The target was a DUF4783 domain-containing protein from Cytophagales.

Target sequence: MMRTFKMKDFLLLLLTISLFTFTGHTLQAQSDVTNGAKAALKSGNSRELAKYFNSSIELIVEAENVDMDKVSNAQAELILKTFFQKYPAKDFTYGHQGSSPEGLQYSTGTYQSANGSFLVYMVVKQFGGKYLIDRIDFRNQ

Starting antibody Fv, numbered sequentially along each chain: VH: QVQLVQSGAEVKKPGASVKVSCKAFGYTFTDSNIHWVRQAPGQGLEWVGWINILFVLIRYAQKFQGRVTMTRDTSISTAYMELSRLRSDDTAVYYCARRKQGGRGILDSWGQGTMVTVSS VL: DIQMTQSPSSVSASVGDRVTIACQASQYIGNYLNWYQQRPGKAPQLLIYAASKLQSGVPSRFSGSGSGTDFTLTINSLQPEDFATYYCQQAYAGRLTFGGGTKLEIK

The predicted pose of the binder on its target:
Amino acid sequence: MMRTFKMKDFLLLLLTISLFTFTGHTLQAQSDVTNGAKAALKSGNSRELAKYFNSSIELIVEAENVDMDKVSNAQAELILKTFFQKYPAKDFTYGHQGSSPEGLQYSTGTYQSANGSFLVYMVVKQFGGKYLIDRIDFRNQ
Amino acid sequence: QVQLVQSGAEVKKPGASVKVSCKAFGYTFTDSNIHWVRQAPGQGLEWVGWINILFVLIRYAQKFQGRVTMTRDTSISTAYMELSRLRSDDTAVYYCARRKQGGRGILDSWGQGTMVTVSS
Amino acid sequence: DIQMTQSPSSVSASVGDRVTIACQASQYIGNYLNWYQQRPGKAPQLLIYAASKLQSGVPSRFSGSGSGTDFTLTINSLQPEDFATYYCQQAYAGRLTFGGGTKLEIK
């Protein structure tokens, strides 16, 4: 005995699949910053990293004597280009990661170079439904 | 060894501007920040601001925002602080100081100071 | 801005005495606290950085302690050359601030 599959059930199935893909895209946007920043840091690529910056960010780069509450995305890219040239990337690994109830994401990691090792702090915030890096620190260990 | 040598004493009238120089010796000038700190007669130390020499990034104390300009010339290893619209209460010794390498806001070498007198 | 409060504003002591000078921050500053000595007519000189680390060339009779908001500079076995004014300074914020100073007078 075979049950007939109604057009209504097929449309409902299509509707639920579409809803899951929208939800998946939102979660992907959060993980895109986390994964993209890791890839950029592993390659020492300031231009790729800056794609995830807010229009301005808080930036600390101890090795370059930079400690600014606010720098433009373009200035941050330039400062980090100089840092990555002096300390070419060997690796980057996340350490501790967490979030606040308000949706603030924070993480630590280690940036490895032949010329030194640096503790990285990163803060990601949501701005108009888009996740962006709002702060990044490179601290001497 | 690190040395910071400042320009000589200045006497100014209210409303004028003053530009103090600070020449660095004994280290790579672009490797550090230069801070400016002033001290009125009989008073404590007051931070004016700093300049990152390599990137020309600048922080001023809020009190001086709009009246102070910090610049540098890397070809002669010299930093400058210019204070405009001078008042009698700007009378002070103005020091430059170098940030300690690998430190955060640590001032490990100081210039001899420049006396700026503002009088009618 | 972070306010730095020093106490006392002045102190008199004898050669050989132990002197302590307090510094309090208006908010948490971790260990980002520096101490400077200024002799009369001279530029300030760094004594202590990171709350407790002795700058090169500074005598071991100087020590610093504390973290967070409360800090102390200690001079053990006071010497005549220690006649000076002492300043604390926070480096936690991008804008630096100094304490009001403590004038140390030798009896």

All structures and effects described here were computed, and none was confirmed by experiment.

The first step, VH R59Y + VL A93E, was predicted to strengthen binding. In CDR-H2, Arg59 had formed a salt bridge with target Asp69 and a hydrogen bond to the target's Asp67 backbone. Tyr59 traded these for a hydrogen bond to Asp69 and still lay against target Met68, while VH Arg99 gained a salt bridge with target Asp67. VL Glu93, in CDR-L3, made no lasting contact, so the tyrosine seemed the likelier contributor, though neither mutation was tested alone. This variant became the current lead.

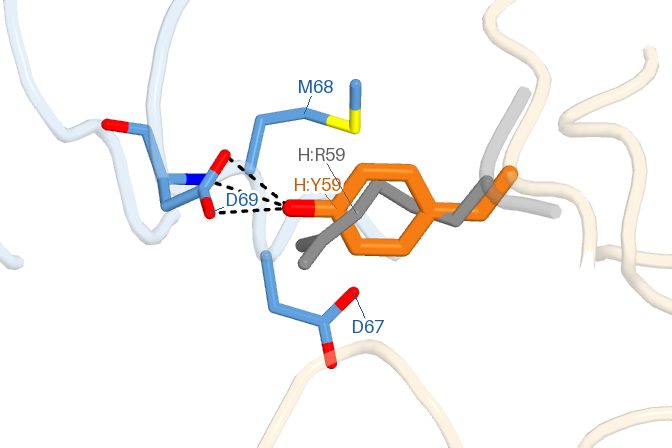
VH R59Y, with the old side chain in gray, the new one in orange, and target Asp67, Met68 and Asp69 in blue. Here and below, any dashes link polar atoms that lie close in one sampled model; the text goes by what most predictions agree on, which may be fewer bonds.

With VH L57Y, predicted affinity was lower. Leu57 in CDR-H2 had rested on target Val66 and Met68, whereas the tyrosine kept only Met68. The Fv shifted, giving VH Arg104 new contacts but breaking the hydrogen bonds from VH Asn33 and Asn52 to the backbone of target Asn65 and Glu64, respectively. The ring was probably too bulky for the original fit, and leucine stayed.

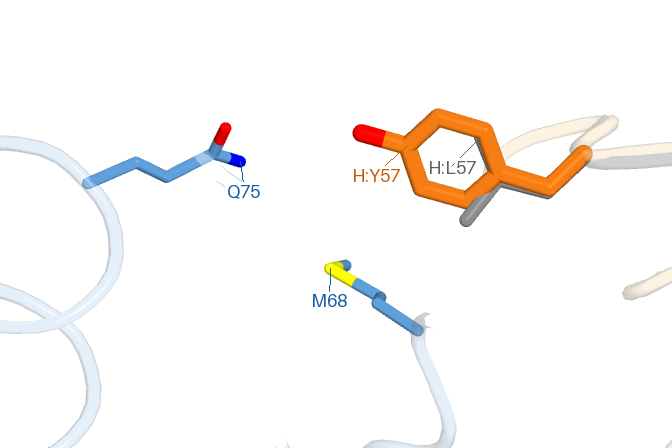
VH L57Y near target Met68 and Gln75, with the old binder laid onto the new pose.

VH D31K, in CDR-H1, was predicted to be neutral. Both residues hydrogen-bonded to target Asn65 through their own backbone, which likely explained why reversing the side chain's charge mattered so little. VH Arg99 lost a hydrogen bond to the same asparagine at no apparent cost. The mutation was not kept.

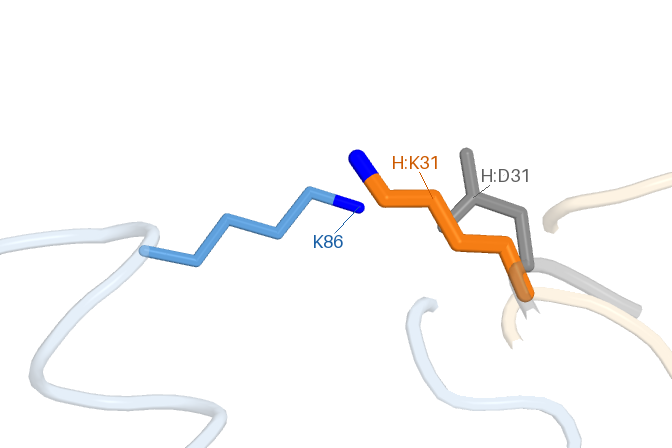
VH D31K, shown with target Lys86.

The next step, VH R104G in CDR-H3, left predicted affinity about the same. Arg104 had made a salt bridge with target Asp67 but also sat near the positive charge of target Arg139. Glycine removed both the attraction and the repulsion, which may have roughly cancelled. Nearby, VH Arg99 lost its own bridge to Asp67, and the backbone of VH Gly102 gained a hydrogen bond to target Asn65. The current lead retained arginine.

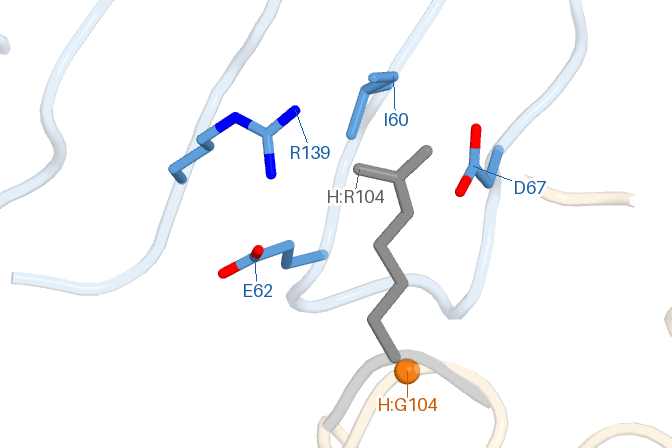
VH R104G with target Ile60, Glu62, Asp67 and Arg139.

VH F55I was predicted to be strongly deleterious. Phe55 in CDR-H2 had covered a largely hydrophobic target patch, formed by Val66 on a strand and Ile79 and Thr82 on a helix. With isoleucine, the Fv could not be placed reliably, so there were no new contacts to interpret. Hydrophobicity alone was apparently insufficient, perhaps because a shorter, branched side chain could not span the patch as a flat ring did. Phenylalanine stayed.

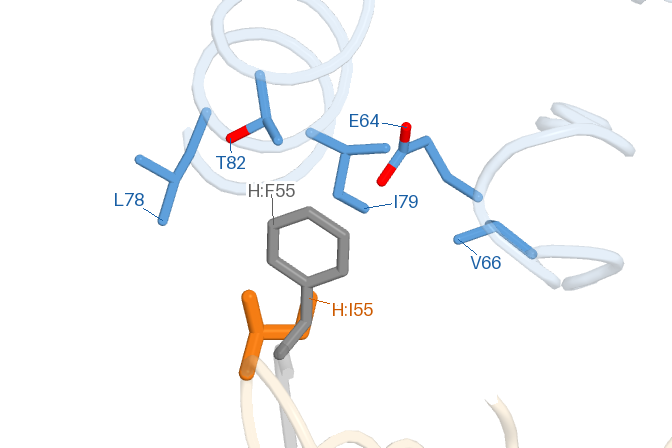
VH F55I laid onto the earlier design's pose, with target Glu64, Val66, Leu78, Ile79 and Thr82.

Predicted affinity was far lower with VH N33H. The amide of Asn33 in CDR-H1 had hydrogen-bonded to the backbone of target Asn65, and the histidine variant had no dependable binding geometry. A bond to backbone leaves little freedom in distance or angle, so the larger ring plausibly failed to fit even though histidine can also form hydrogen bonds. The mutation was dropped.

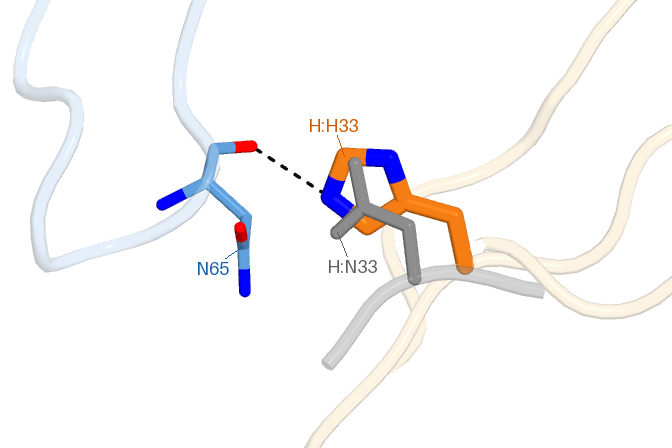
VH N33H beside target Asn65.

VH K100R, in CDR-H3, was predicted to be beneficial. Lys100 had made no consistent contact, and the arginine only grazed target Asn65. Elsewhere, VH Arg104 settled against target Glu62, while VL Tyr32 lost its hydrogen bond to target Arg139. A small adjustment of the loop was possible, but the contacts did not clearly explain the gain. Arg100 was carried forward.

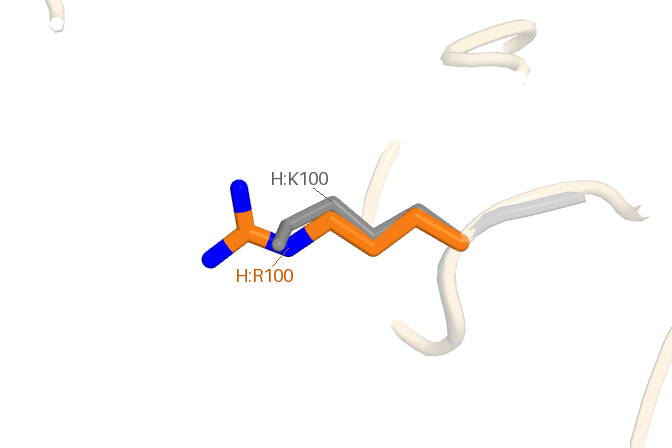
VH K100R, with no target residue close enough to be drawn.

The step to VH W50S gave higher predicted affinity. Trp50 in CDR-H2 had leaned on target Asp67 and Met68, and serine kept neither contact. VH Tyr59, however, gained a hydrogen bond to the backbone of target Asp69. Removing the large indole may have let the tyrosine sit better in this background. Ser50 joined the current lead.

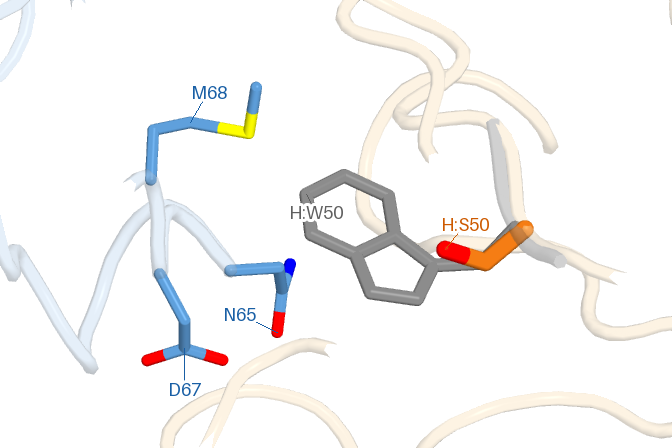
VH W50S with target Asn65, Asp67 and Met68.

Together, VH F55Y + R99Q + G103S were predicted to be neutral. Tyr55 preserved the ring's contacts with target Val66, Ile79 and Thr82 and added packing and a hydrogen bond with target Glu64. In CDR-H3, Gln99 gave up the salt bridge with target Asp67 and only brushed target Asn65, while Ser103 stayed peripheral. VH Gln101 gained a hydrogen bond to the target's Ala63 backbone, and VH Arg104 lost a salt bridge with target Glu62. Gains and losses may have offset each other, and none of the mutations was kept.

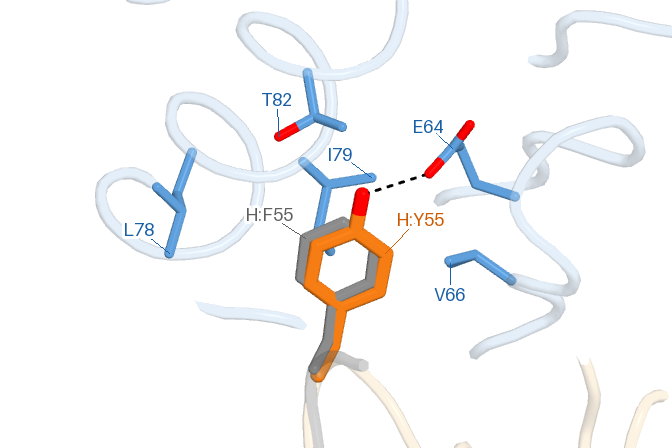
VH F55Y with target Glu64, Val66, Leu78, Ile79 and Thr82.

VH L54F + F55L was predicted to weaken binding severely. Leu54 had only skimmed target Glu64 and Thr82, whereas Phe55 had occupied the hydrophobic patch. Swapping them preserved the loop's composition but left no trustworthy model of the complex. Given the F55I result, losing the ring at VH 55 was the likelier cause, although Phe54 could have contributed. The current lead was unchanged.

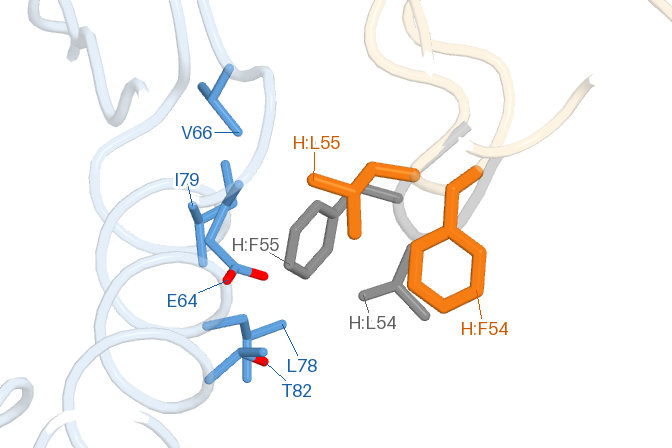
VH L54F + F55L with target Glu64, Val66, Leu78, Ile79 and Thr82.

For VH L57F, predicted affinity was much lower. In the current lead, Leu57 nestled among target Val66, Met68 and Gln75, but with phenylalanine the placement of the Fv became uncertain. Since tyrosine had also fared poorly here, the trouble probably lay in the size and rigidity of the ring more than in a hydroxyl group. Leucine was retained.

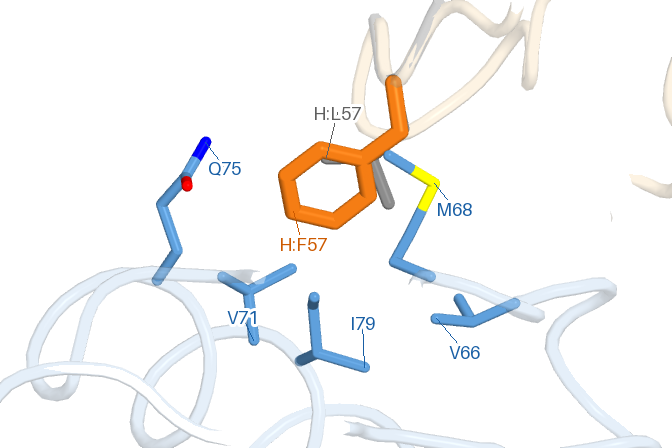
VH L57F laid onto the earlier design's pose, with target Val66, Met68, Val71, Gln75 and Ile79.

VH L54R was predicted to strengthen binding. Where leucine had made only glancing contact, arginine formed a salt bridge with target Glu64. It also came near the like charge of target Lys86, but the attraction seemingly outweighed that penalty at this edge of the interface. The variant became the current lead.

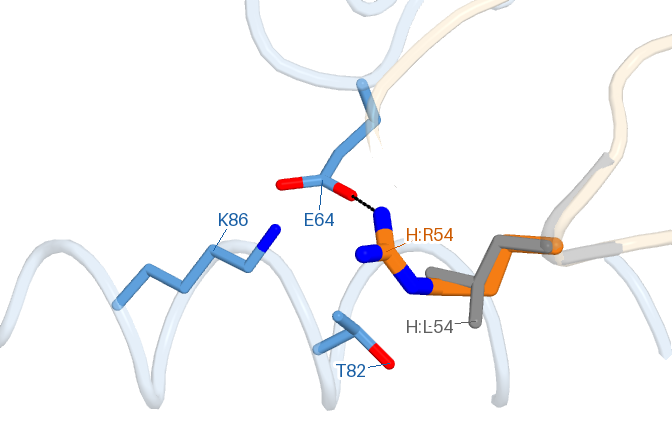
VH L54R with target Glu64, Thr82 and Lys86.

The combination VH S50W + R54Y + G103S was predicted to be beneficial. The restored Trp50 lay against target Met68. Tyr54 lightly touched target Thr82, shedding both the bridge to target Glu64 and the repulsion from target Lys86, and Ser103 remained marginal. VH Leu57 now reached target Ile79, while VH Tyr59 lost its packing and backbone hydrogen bond at target Asp69 and VH Arg99 lost a hydrogen bond to target Asn65. Better hydrophobic packing may have outweighed those losses, but no single mutation could be credited. All three were kept, even though two replaced residues favored in earlier steps.

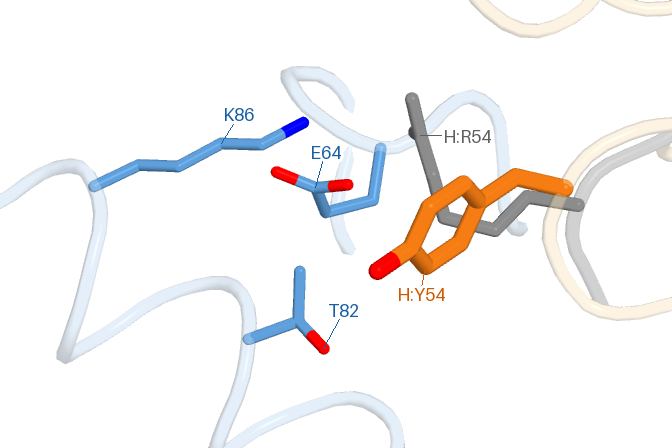
VH R54Y with target Glu64, Thr82 and Lys86.

VH Q101Y + VH G102H + VL G94K was predicted to be highly deleterious. In CDR-H3, Tyr101 lost the glutamine's hydrogen bond to the target's Ala63 backbone. His102 pressed against target Ala63 and Asn140 and hydrogen-bonded to the latter, but lacked the glycine's backbone bond to target Asn65. In CDR-L3, where glycine had hardly reached the target, Lys94 formed salt bridges with target Glu58, Asp67 and Asp69. Meanwhile VH Leu57, Tyr59 and Arg99 lost their packing against target Ile79, Met68 and Asn65, respectively. The new contacts apparently came at the expense of the central fit, though the mutations were not separated. None was carried forward.

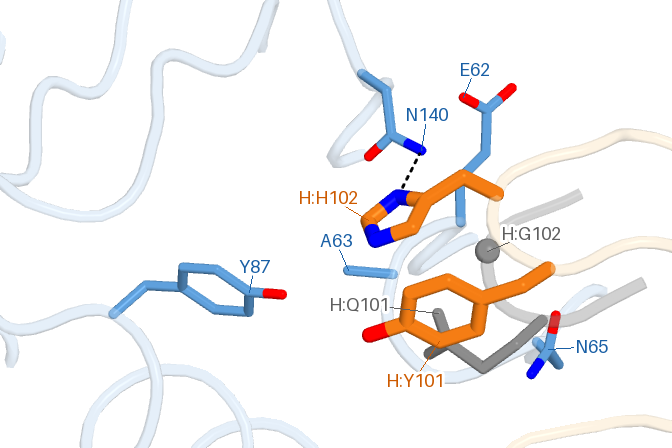
VH Q101Y + G102H with target Glu62, Ala63, Asn65, Tyr87 and Asn140.

The best design overall carried VH L54Y + R59Y + K100R + G103S and VL A93E. Its modelled interface was well defined, and its predicted affinity was far higher than that of the starting Fv.

Its sequence: VH: QVQLVQSGAEVKKPGASVKVSCKAFGYTFTDSNIHWVRQAPGQGLEWVGWINIYFVLIYYAQKFQGRVTMTRDTSISTAYMELSRLRSDDTAVYYCARRRQGSRGILDSWGQGTMVTVSS VL: DIQMTQSPSSVSASVGDRVTIACQASQYIGNYLNWYQQRPGKAPQLLIYAASKLQSGVPSRFSGSGSGTDFTLTINSLQPEDFATYYCQQAYEGRLTFGGGTKLEIK

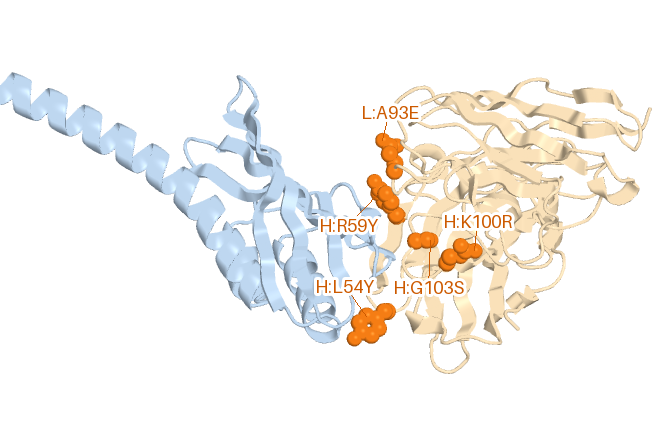
The whole final complex, with the target in pale blue, the binder in pale orange and the side chains that differ from the start as orange spheres.

For this target, the predictions favored a hydrophobic center supplied by CDR-H2: an aromatic ring at VH 55 across target Val66, Ile79 and Thr82, and leucine at VH 57 against target Val66, Met68 and Ile79. Beside it, they favored small amides, with VH Asn33 and the unvaried Asn52 holding the target backbone around Glu64 and Asn65. The best design also used VH Tyr59 to engage target Met68 and Asp69, VH Arg99 and Arg104 to pair with target Asp67 and Glu62, and VH Gln101 and Gly102 for hydrogen bonds involving backbone. Arginine was preferred to lysine at VH 100.

There was more latitude at VH 31 and 104, and at VH 50 and 54, where serine or tryptophan and arginine or tyrosine, respectively, appeared in improved variants. The predictions argued against aliphatic replacements at VH 55, aromatic ones at VH 57, histidine at VH 33, and enlarging VH 101, VH 102 and VL 94 together, even when that added salt bridges.